# Mutating an antibody Fv against a helix-turn-helix protein

The surface covered by this antibody fragment was a compact patch on a helix-turn-helix protein from Burkholderiales: a short helix bearing acidic and polar side chains, together with the loops on either side. All structures and binding changes described here were predicted by computation, and none was observed experimentally.

Target sequence: MVDNAGARQKIGKRLGQRIAEQRKALGWTQDQLAEQVGVDTETVSRFERGVAVPSVLTLDKLANVLNTSVSSLLSEASPSPSDQALRISAWLDRLPSEDGVFVVAQIKALCDHLHQQRGNAPLKSKAKGKSSPK

Starting Fv: VH: EVKLQQSGAELARPGTSVKLSCKASGYTFTYGPMQWIKQRPGQGLEWIGAVNLGTGYTRFSQKFKGKATLTADKSSSTAYMQLSSLSSEDSAVYFCARDPFPPRTRLAGQLVYWGQGTSVTVSA VL: DIVMTQSQKFMSTSIGDRVSITCKASQNIGNYLAWYQQKPGQSPKLLIYSASNRYTGVPDRFIGSESGTDFTLTISNMQSEDLADYFCQQISSSPRAFGAGTKLELK

A model of the two together, with the target as the first chain:
Amino acid sequence: MVDNAGARQKIGKRLGQRIAEQRKALGWTQDQLAEQVGVDTETVSRFERGVAVPSVLTLDKLANVLNTSVSSLLSEASPSPSDQALRISAWLDRLPSEDGVFVVAQIKALCDHLHQQRGNAPLKSKAKGKSSPK
Amino acid sequence: EVKLQQSGAELARPGTSVKLSCKASGYTFTYGPMQWIKQRPGQGLEWIGAVNLGTGYTRFSQKFKGKATLTADKSSSTAYMQLSSLSSEDSAVYFCARDPFPPRTRLAGQLVYWGQGTSVTVSA
Amino acid sequence: DIVMTQSQKFMSTSIGDRVSITCKASQNIGNYLAWYQQKPGQSPKLLIYSASNRYTGVPDRFIGSESGTDFTLTISNMQSEDLADYFCQQISSSPRAFGAGTKLELK
């Protein structure tokens, strides 16, 4: 069981890493982010290092300024299979059950194909291996 | 289009205060800072400070701490600079300026929009 | 605080010449450097952002470059409308200091 101090530090560290990543993708200094959000630069530094956690209002401003969402800032590193699975689940929720089963079967077939292609590439895949289908 | 309209020329006596305004019009101006720049006659540009129009948070060059007070009124999209304890060294043209919004532009911090300037003359 | 030095206050030039205006930062500021042009009686106008990128509408004869803490604004094929004051500004951190400026004059 994780105490409140440990959980807060873990969430703060992950959030700080996400803020820093988004800021760097925009090519901004911490001072420039602080200026856009309307806080001092040390406050941004503390957020990014996980020493402080932004308030809900400040987090909303950070998301807007960084051209992203609060949910994205709270997520772990993008392309994880679990994050992708959540997105796929949301798509499937809009489908009748019968169609969802079909889509899942197609996803499995694509994964199997790509796995087989990589597993066979060093052996005898020659130029006839398949890429991701359209 | 974004326009920054500054208040008119000021003539003031030493020891008094003046309050300058800078009204933004055009597209959304509620994020980011309004910056203030001083230019004495025949001289270069001097960065005074900035006020964030959303939060009111201010920043100053050390020289202007205690001299300038920066405020903002979000409802009117207007930034203000008050200069206190005026002396002849405060006689200058004062500009407001800012970077464009939105945040995606690499122009953050670059002063794209400038007011026309307000002349302040301090004489006995 | 970061100091921006423009060592030449005046530069004499002729129409058609290649002119280079320099600006030196007192510490590493990356590419967080802007160049402005100011003509008499006018507000400054942004020319170059991020040390080397021309702002919209700026003629391609204006070229920004950097080497370490040294920054250069070059005007190839100088035109009469380029006679103005030129200022660098660091935007890496507050205070967002300007250089003292360089005035281009005709010989």
């Amino acid at each position: 069981m994780v105490d409140n101090a440990g959980a807060r530090q873990k969430i703060g560290k992950r959030l700080g890493q996400r803020i820093a990543e988004q800021r760097k993708a925009l090519g901004w200094t911490q001072d420039q982010l602080a200026e856009q959000v309307g806080v001092d630069t040390e406050t941004v530094s503390r957020f990014e290092r996980g020493v402080a956690v932004p308030s809900v209002l400040t987090l909303d401003k950070l998301a807007n300024v960084l051209n992203t969402s609060v949910s994205s800032l709270l997520s772990e590193a993008s392309p994880s299979p679990s994050d992708q699975a959540l997105r796929i689940s949301a798509w499937l929720d809009r489908l009748p059950s019968e169609d969802g089963v079909f889509v899942v079967a197609q996803i499995k077939a694509l994964c199997d194909h790509l796995h087989q292609q990589r597993g066979n590439a060093p052996l005898k895949s020659k130029a006839k291996g398949k890429s991701s289908p359209k | 289009e974004v326009k920054l309209q500054q208040s008119g020329a000021e003539l003031a006596r030493p020891g008094t205060s003046v309050k300058l305004s800078c009204k933004a019009s055009g597209y959304t101006f509620t994020y980011g800072p309004m910056q203030w720049i001083k230019q004495r006659p025949g001289q270069g540009l001097e960065w005074i400070g900035a006020v964030n129009l959303g939060t009111g948070y201010t920043r100053f060059s050390q020289k202007f701490k205690g001299k300038a007070t920066l405020t903002a009124d979000k409802s009117s999209s207007t930034a203000y600079m008050q200069l206190s304890s005026l002396s002849s060294e405060d006689s200058a043209v004062y500009f407001c300026a800012r970077d464009p919004f939105p945040p995606r532009t690499r122009l953050a911090g670059q002063l794209v929009y400038w007011g026309q300037g307000t002349s302040v003359t301090v004489s006995a | 605080d970061i100091v921006m030095t423009q060592s030449q206050k005046f530069m004499s030039t002729s129409i058609g010449d290649r002119v280079s205006i320099t600006c030196k930062a007192s510490q590493n500021i990356g590419n967080y450097l802007a160049w402005y042009q100011q003509k008499p009686g006018q507000s400054p106008k942004l020319l170059i952002y991020s040390a080397s990128n021309r702002y919209t509408g700026v003629p391609d004869r204006f070229i920004g470059s950097e080497s370490g803490t040294d920054f250069t604004l070059t005007i190839s094929n100088m035109q009469s409308e380029d006679l103005a004051d030129y200022f660098c500004q660091q935007i890496s951190s507050s205070p967002r200091a300007f250089g003292a400026g360089t005035k281009l004059e005709l010989k």

Residues marked HC or LC belong to the antibody's heavy or light chain, and unmarked residues belong to the target. Numbering runs sequentially along each chain instead of following an antibody scheme.

In the starting model, CDR-H3 and the light chain met the loop around Trp28 and the adjoining helix. HC Arg59 and LC Arg96 faced that helix's acidic residues, Asp31 and Glu35, while CDR-H2 lay against the following loop, Gly38 to Asp40. Each variant was built from and compared with the current lead, initially this starting design.

## Variant 1: HC R59P and LC S92G

This pair was expected to give a much weaker binder. HC Arg59, in CDR-H2, had formed a salt bridge with Asp31, packed against Glu35, and hydrogen-bonded to Thr41 and the Val39 backbone. LC Ser92, in CDR-L3, had bonded to Thr29 through its own backbone. The variant could not be placed reliably on the target. Proline offers neither arginine's charge nor its reach, making it the likelier cause, although this comparison could not separate the mutations.

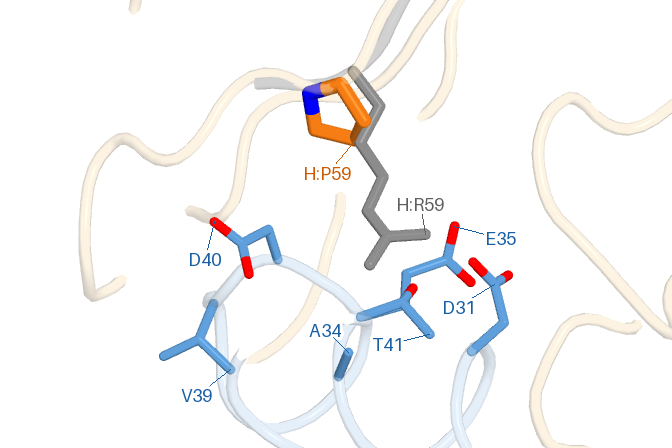
HC R59P laid onto the earlier pose near Asp31, Glu35 and Thr41, with the old side chain gray, the new one orange and target residues blue. In every panel, a dashed line is a polar contact in that particular model; the text follows the consensus of the predictions, so the two can differ.

## Variant 2: HC R59M

With methionine as the only change, a much weaker binder was again expected, and no dependable binding pose emerged. Methionine is long and flexible but cannot form a salt bridge or donate side-chain hydrogen bonds. Length alone therefore seemed insufficient beside Asp31 and Thr41.

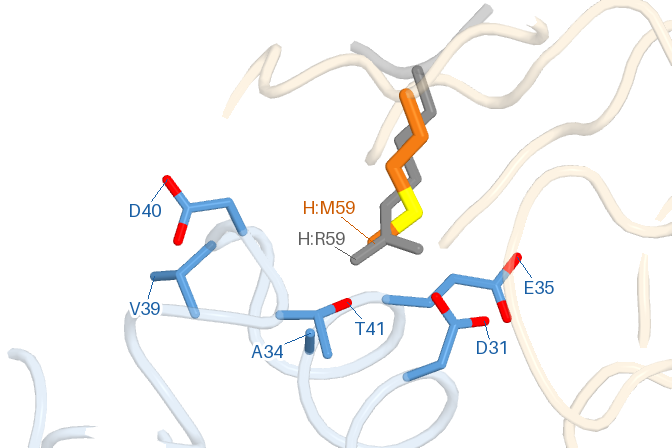
HC R59M beside Asp31, Glu35, Val39 and Thr41.

## Variant 3: HC A108V and LC Y32F

The double mutant was expected to be a stronger binder and became the current lead. In CDR-H3, HC Ala108 had packed against Trp28 and made a backbone hydrogen bond to Gln32. Valine lacked that bond but packed against Trp28, Gln32 and Gln36, and HC Pro33 also gained contact with Gln36. In CDR-L1, LC Phe32 gave up the tyrosine's bond to the Gly27 backbone while still lying against Gly27, Thr29 and Gln32. Broader packing plausibly outweighed the lost bonds, but neither mutation was tested alone.

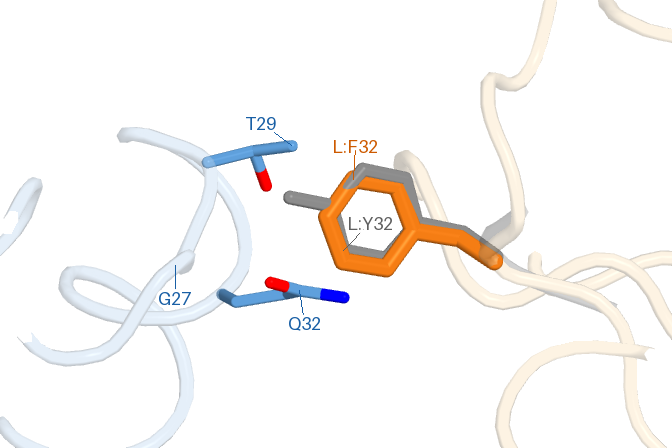
LC Y32F beside Gly27, Thr29 and Gln32, with the old binder laid onto the new pose.

## Variant 4: HC G109S

Serine at this CDR-H3 position was expected to make a stronger binder, and the variant took over as the current lead. Glycine had only grazed Gln36, whereas serine lightly brushed Gln32, Glu35 and Gln36. Elsewhere, HC Arg59 lost its packing against Ala34. Such faint contacts did not fully explain the gain, though a small hydroxyl group suits these polar neighbors, and replacing glycine may have steadied the loop.

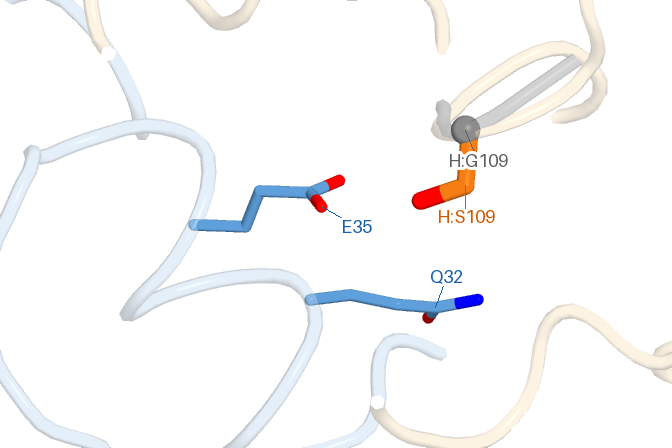
HC G109S near Gln32 and Glu35.

## Variant 5: HC Y57F

Removing this CDR-H2 hydroxyl was expected to leave binding about the same, so the current lead was kept. Phenylalanine preserved the packing against Gly38, Val39 and Asp40 but lost tyrosine's hydrogen bond to Asp40. Meanwhile, HC Arg59 gained a salt bridge with Glu35. The two changes may have offset each other.

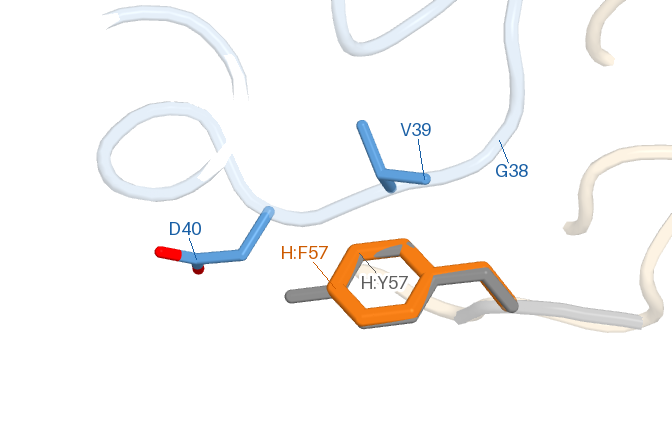
HC Y57F against Gly38, Val39 and Asp40.

## Variant 6: LC S93A and LC S94E

A much weaker binder was expected from these neighboring CDR-L3 mutations, and they were dropped. LC Ser93 had packed against Asp31, and the backbone of LC Ser94 had hydrogen-bonded to it. The variant had no convincing pose. Placing a glutamate beside an aspartate probably introduced charge repulsion, although the alanine's share remained unknown.

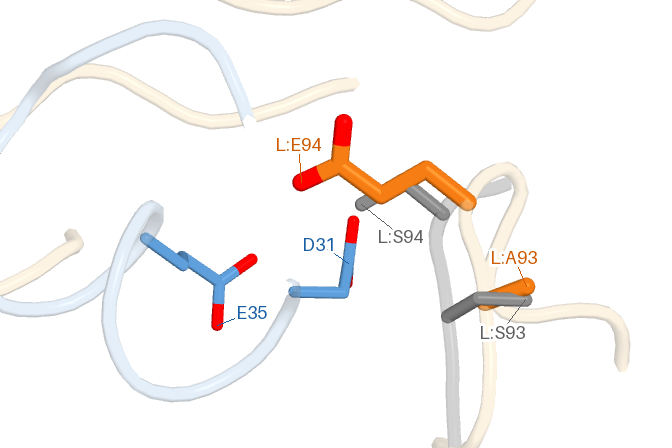
LC S93A and LC S94E laid onto the earlier pose near Asp31 and Glu35.

## Variant 7: HC R59L and LC R96H

Replacing both arginines was expected to yield a far weaker binder. HC Arg59 had engaged Asp31, Glu35 and Thr41, while LC Arg96, in CDR-L3, had formed salt bridges with both acids. No reliable pose remained. Leucine is nonpolar, and histidine is shorter than arginine and mostly uncharged at neutral pH, so the acids probably lacked suitable partners. The separate cost of losing LC Arg96 could not be judged.

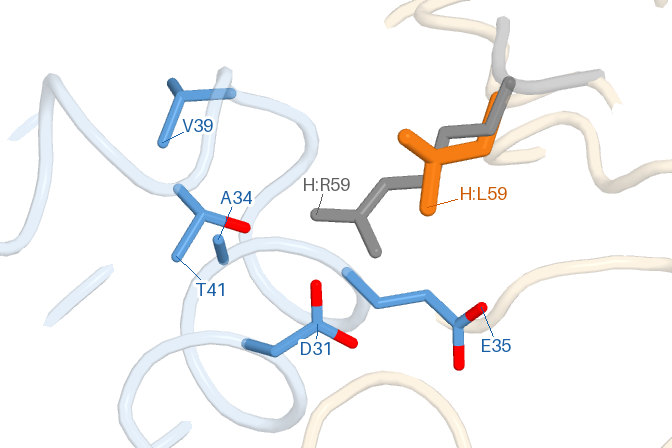
HC R59L laid onto the earlier pose near Asp31, Glu35 and Thr41.

## Variant 8: HC R59G

The glycine mutant was also expected to be a much weaker binder. Where arginine had reached Asp31, Glu35 and Thr41, glycine made no lasting contact. Together with the methionine result, this suggested that the position needed arginine's charged, hydrogen-bonding tip.

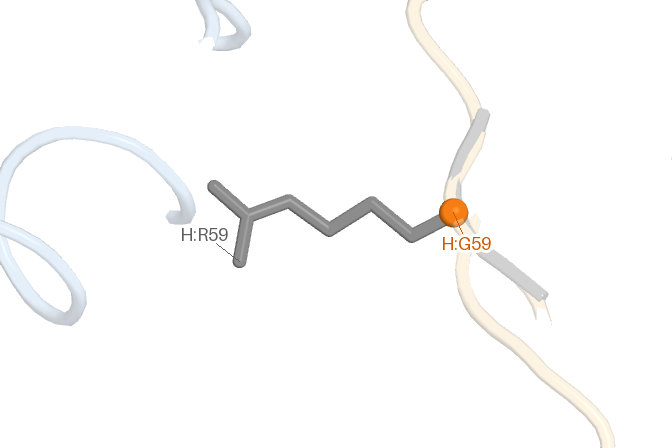
HC R59G, with the old binder laid onto the new pose and no target residue close enough to draw.

## Variant 9: HC Y31L and LC F32Y

This variant was expected to be a comparable binder and did not displace the current lead. In CDR-H1, HC Tyr31 had skimmed Lys61 and Asn64, and leucine made no consistent contact. Restoring LC Tyr32 recovered the bond to the Gly27 backbone and preserved packing against Thr29 and Gln32. Either both effects were small or they canceled.

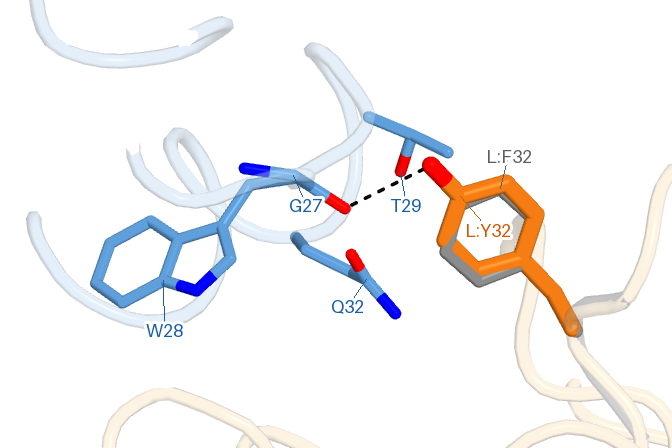
LC F32Y near Gly27, Thr29 and Gln32, with the old binder laid onto the new pose.

## Variant 10: HC Y57F and LC S92G

Together, these mutations were expected to produce a stronger binder, and both passed into the current lead. As before, HC Phe57 kept its loop packing and lost the Asp40 bond, while HC Arg59 gained the Glu35 salt bridge. LC Gly92 retained the backbone bond to Thr29, which requires no side chain, but LC Ser93 lost contact with Asp31.

Because HC Y57F alone had been neutral, the gain pointed to LC S92G, at least in this combination. The contacts did not show why, though glycine may have let CDR-L3 settle more comfortably. The result also supported proline as the main problem in variant 1.

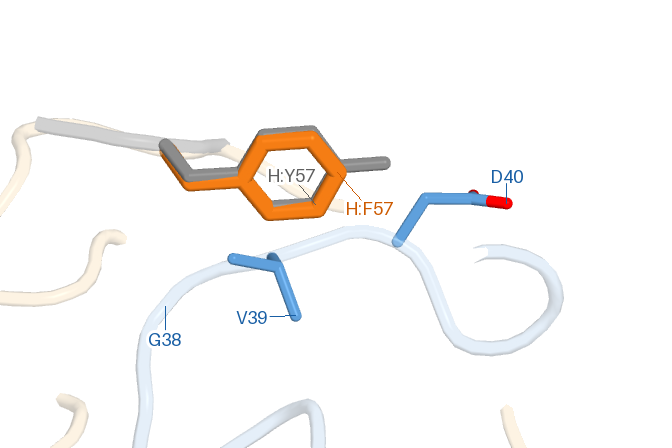
HC Y57F alongside Gly38, Val39 and Asp40.

## Variant 11: HC T55I and HC F57W

These larger CDR-H2 side chains were expected to make a weaker binder and were not kept. HC Thr55 had hydrogen-bonded to the Gly38 backbone and packed against Gly38 and Lys61. Isoleucine, which has no hydroxyl, retained only the Gly38 packing. Tryptophan covered Gly38 and Val39 but no longer Asp40, and HC Arg59 lost a bond to the Asp31 backbone. Either the missing hydroxyl or the added bulk could have impaired the fit.

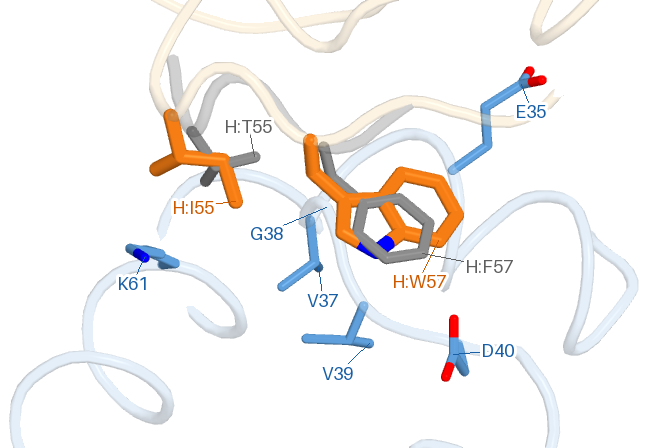
HC T55I and HC F57W near Gly38, Val39, Asp40 and Lys61, with the old binder laid onto the new pose.

## Variant 12: HC Y31F and HC N52G

The expectation for this pair was a much weaker binder. HC Asn52, in CDR-H2, had hydrogen-bonded to the backbones of Glu35 and Gln36 and packed against Gly38, and glycine preserved none of this. HC Phe31 packed against Lys61 where tyrosine had grazed Asn64. HC Pro33 lost contact with Gln36, while LC Ser93 regained Asp31. Asparagine's amide suits the exposed backbone at a helix end, so its removal was the more plausible cause, though it was not isolated.

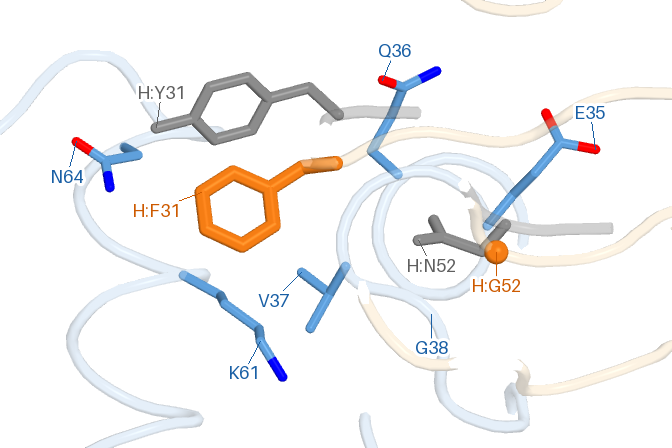
HC Y31F and HC N52G near Glu35, Gln36, Gly38, Lys61 and Asn64.

## Variant 13: HC F57P

Proline here was expected to give a far weaker binder. It touched only Gly38, whereas phenylalanine had spanned Gly38 to Asp40. HC Thr55 also lost its Gly38 packing, and Glu35 lost both a hydrogen bond from HC Gln35 and the salt bridge with HC Arg59. New contacts from HC Arg59 to the Val39 backbone and from LC Ser93 to Asp31 apparently could not compensate. Proline probably disturbed CDR-H2 as well as removing the flat aromatic face.

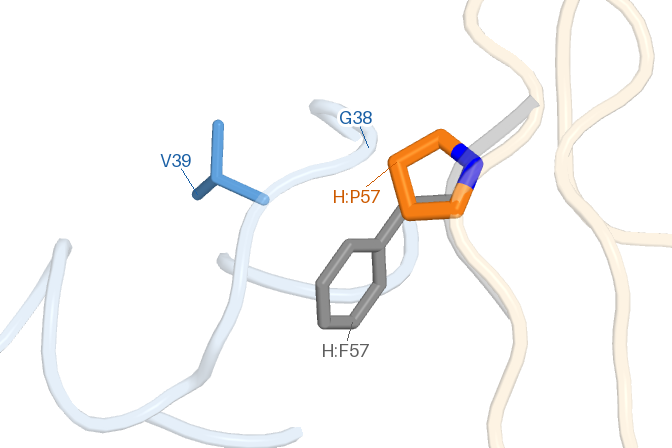
HC F57P beside Gly38 and Val39, with the old binder laid onto the new pose.

## Variant 14: HC R106W

This CDR-H3 mutant was expected to be a weaker binder and was set aside. Neither arginine nor tryptophan contacted the target consistently, so direct interactions did not explain the result. The loss of the salt bridge between HC Arg59 and Glu35, with LC Ser93 again touching Asp31, hinted at an indirect shift. Removing a positive charge near an acidic surface may also have mattered.

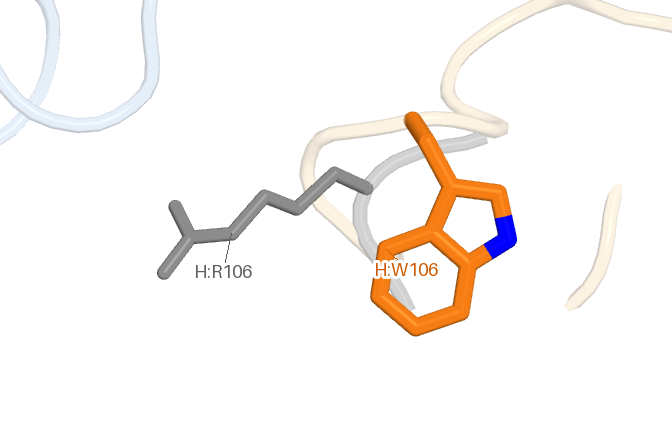
HC R106W, with the old binder laid onto the new pose and no target residue close enough to draw.

## The resulting design

Variant 10 was the best overall, carrying HC Y57F, HC A108V, HC G109S, LC Y32F and LC S92G. It was expected to be a much stronger binder than the starting Fv, although its interface was modeled with only moderate confidence. In that model, HC Ser109 hydrogen-bonded to Glu35, offering a possible reason for its earlier benefit.

Final Fv: VH: EVKLQQSGAELARPGTSVKLSCKASGYTFTYGPMQWIKQRPGQGLEWIGAVNLGTGFTRFSQKFKGKATLTADKSSSTAYMQLSSLSSEDSAVYFCARDPFPPRTRLVSQLVYWGQGTSVTVSA VL: DIVMTQSQKFMSTSIGDRVSITCKASQNIGNFLAWYQQKPGQSPKLLIYSASNRYTGVPDRFIGSESGTDFTLTISNMQSEDLADYFCQQIGSSPRAFGAGTKLELK

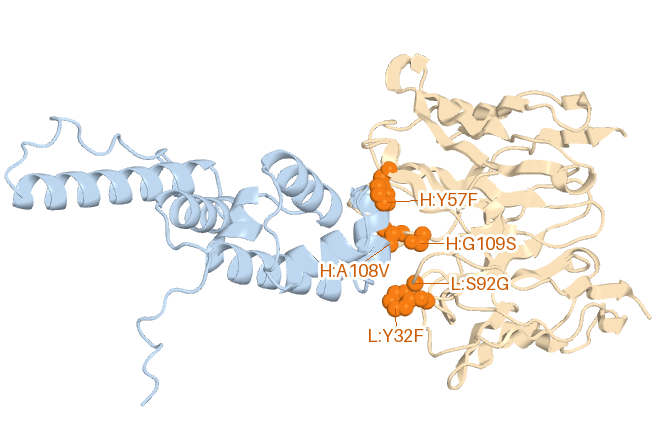
The final complex, with the target pale blue, the binder pale orange and side chains that differ from the start shown as orange spheres.

## What the target asked of a binder

The predictions favored positive charge opposite Asp31 and Glu35, supplied by HC Arg59 and LC Arg96, with HC Arg59 the most clearly supported. Small polar side chains completed this region: HC Ser109 at Glu35, LC Ser94 at Asp31, and HC Asn52 and HC Thr55 along the backbone from Glu35 to Gly38.

Around this polar center, the models favored moderately sized packing groups: phenylalanine or tyrosine at HC 57 and LC 32, and valine at HC 108 against Trp28. Glycine suited LC 92, where the contact ran through the backbone.

The predictions argued against uncharged replacements for HC Arg59, proline at HC 57 and tryptophan at HC 106. Less certainly, because the evidence came from paired mutations, they also disfavored an acid beside Asp31, extra bulk against the Gly38 loop, and removal of the side chains that hydrogen-bonded to the target's backbone at the end of the helix.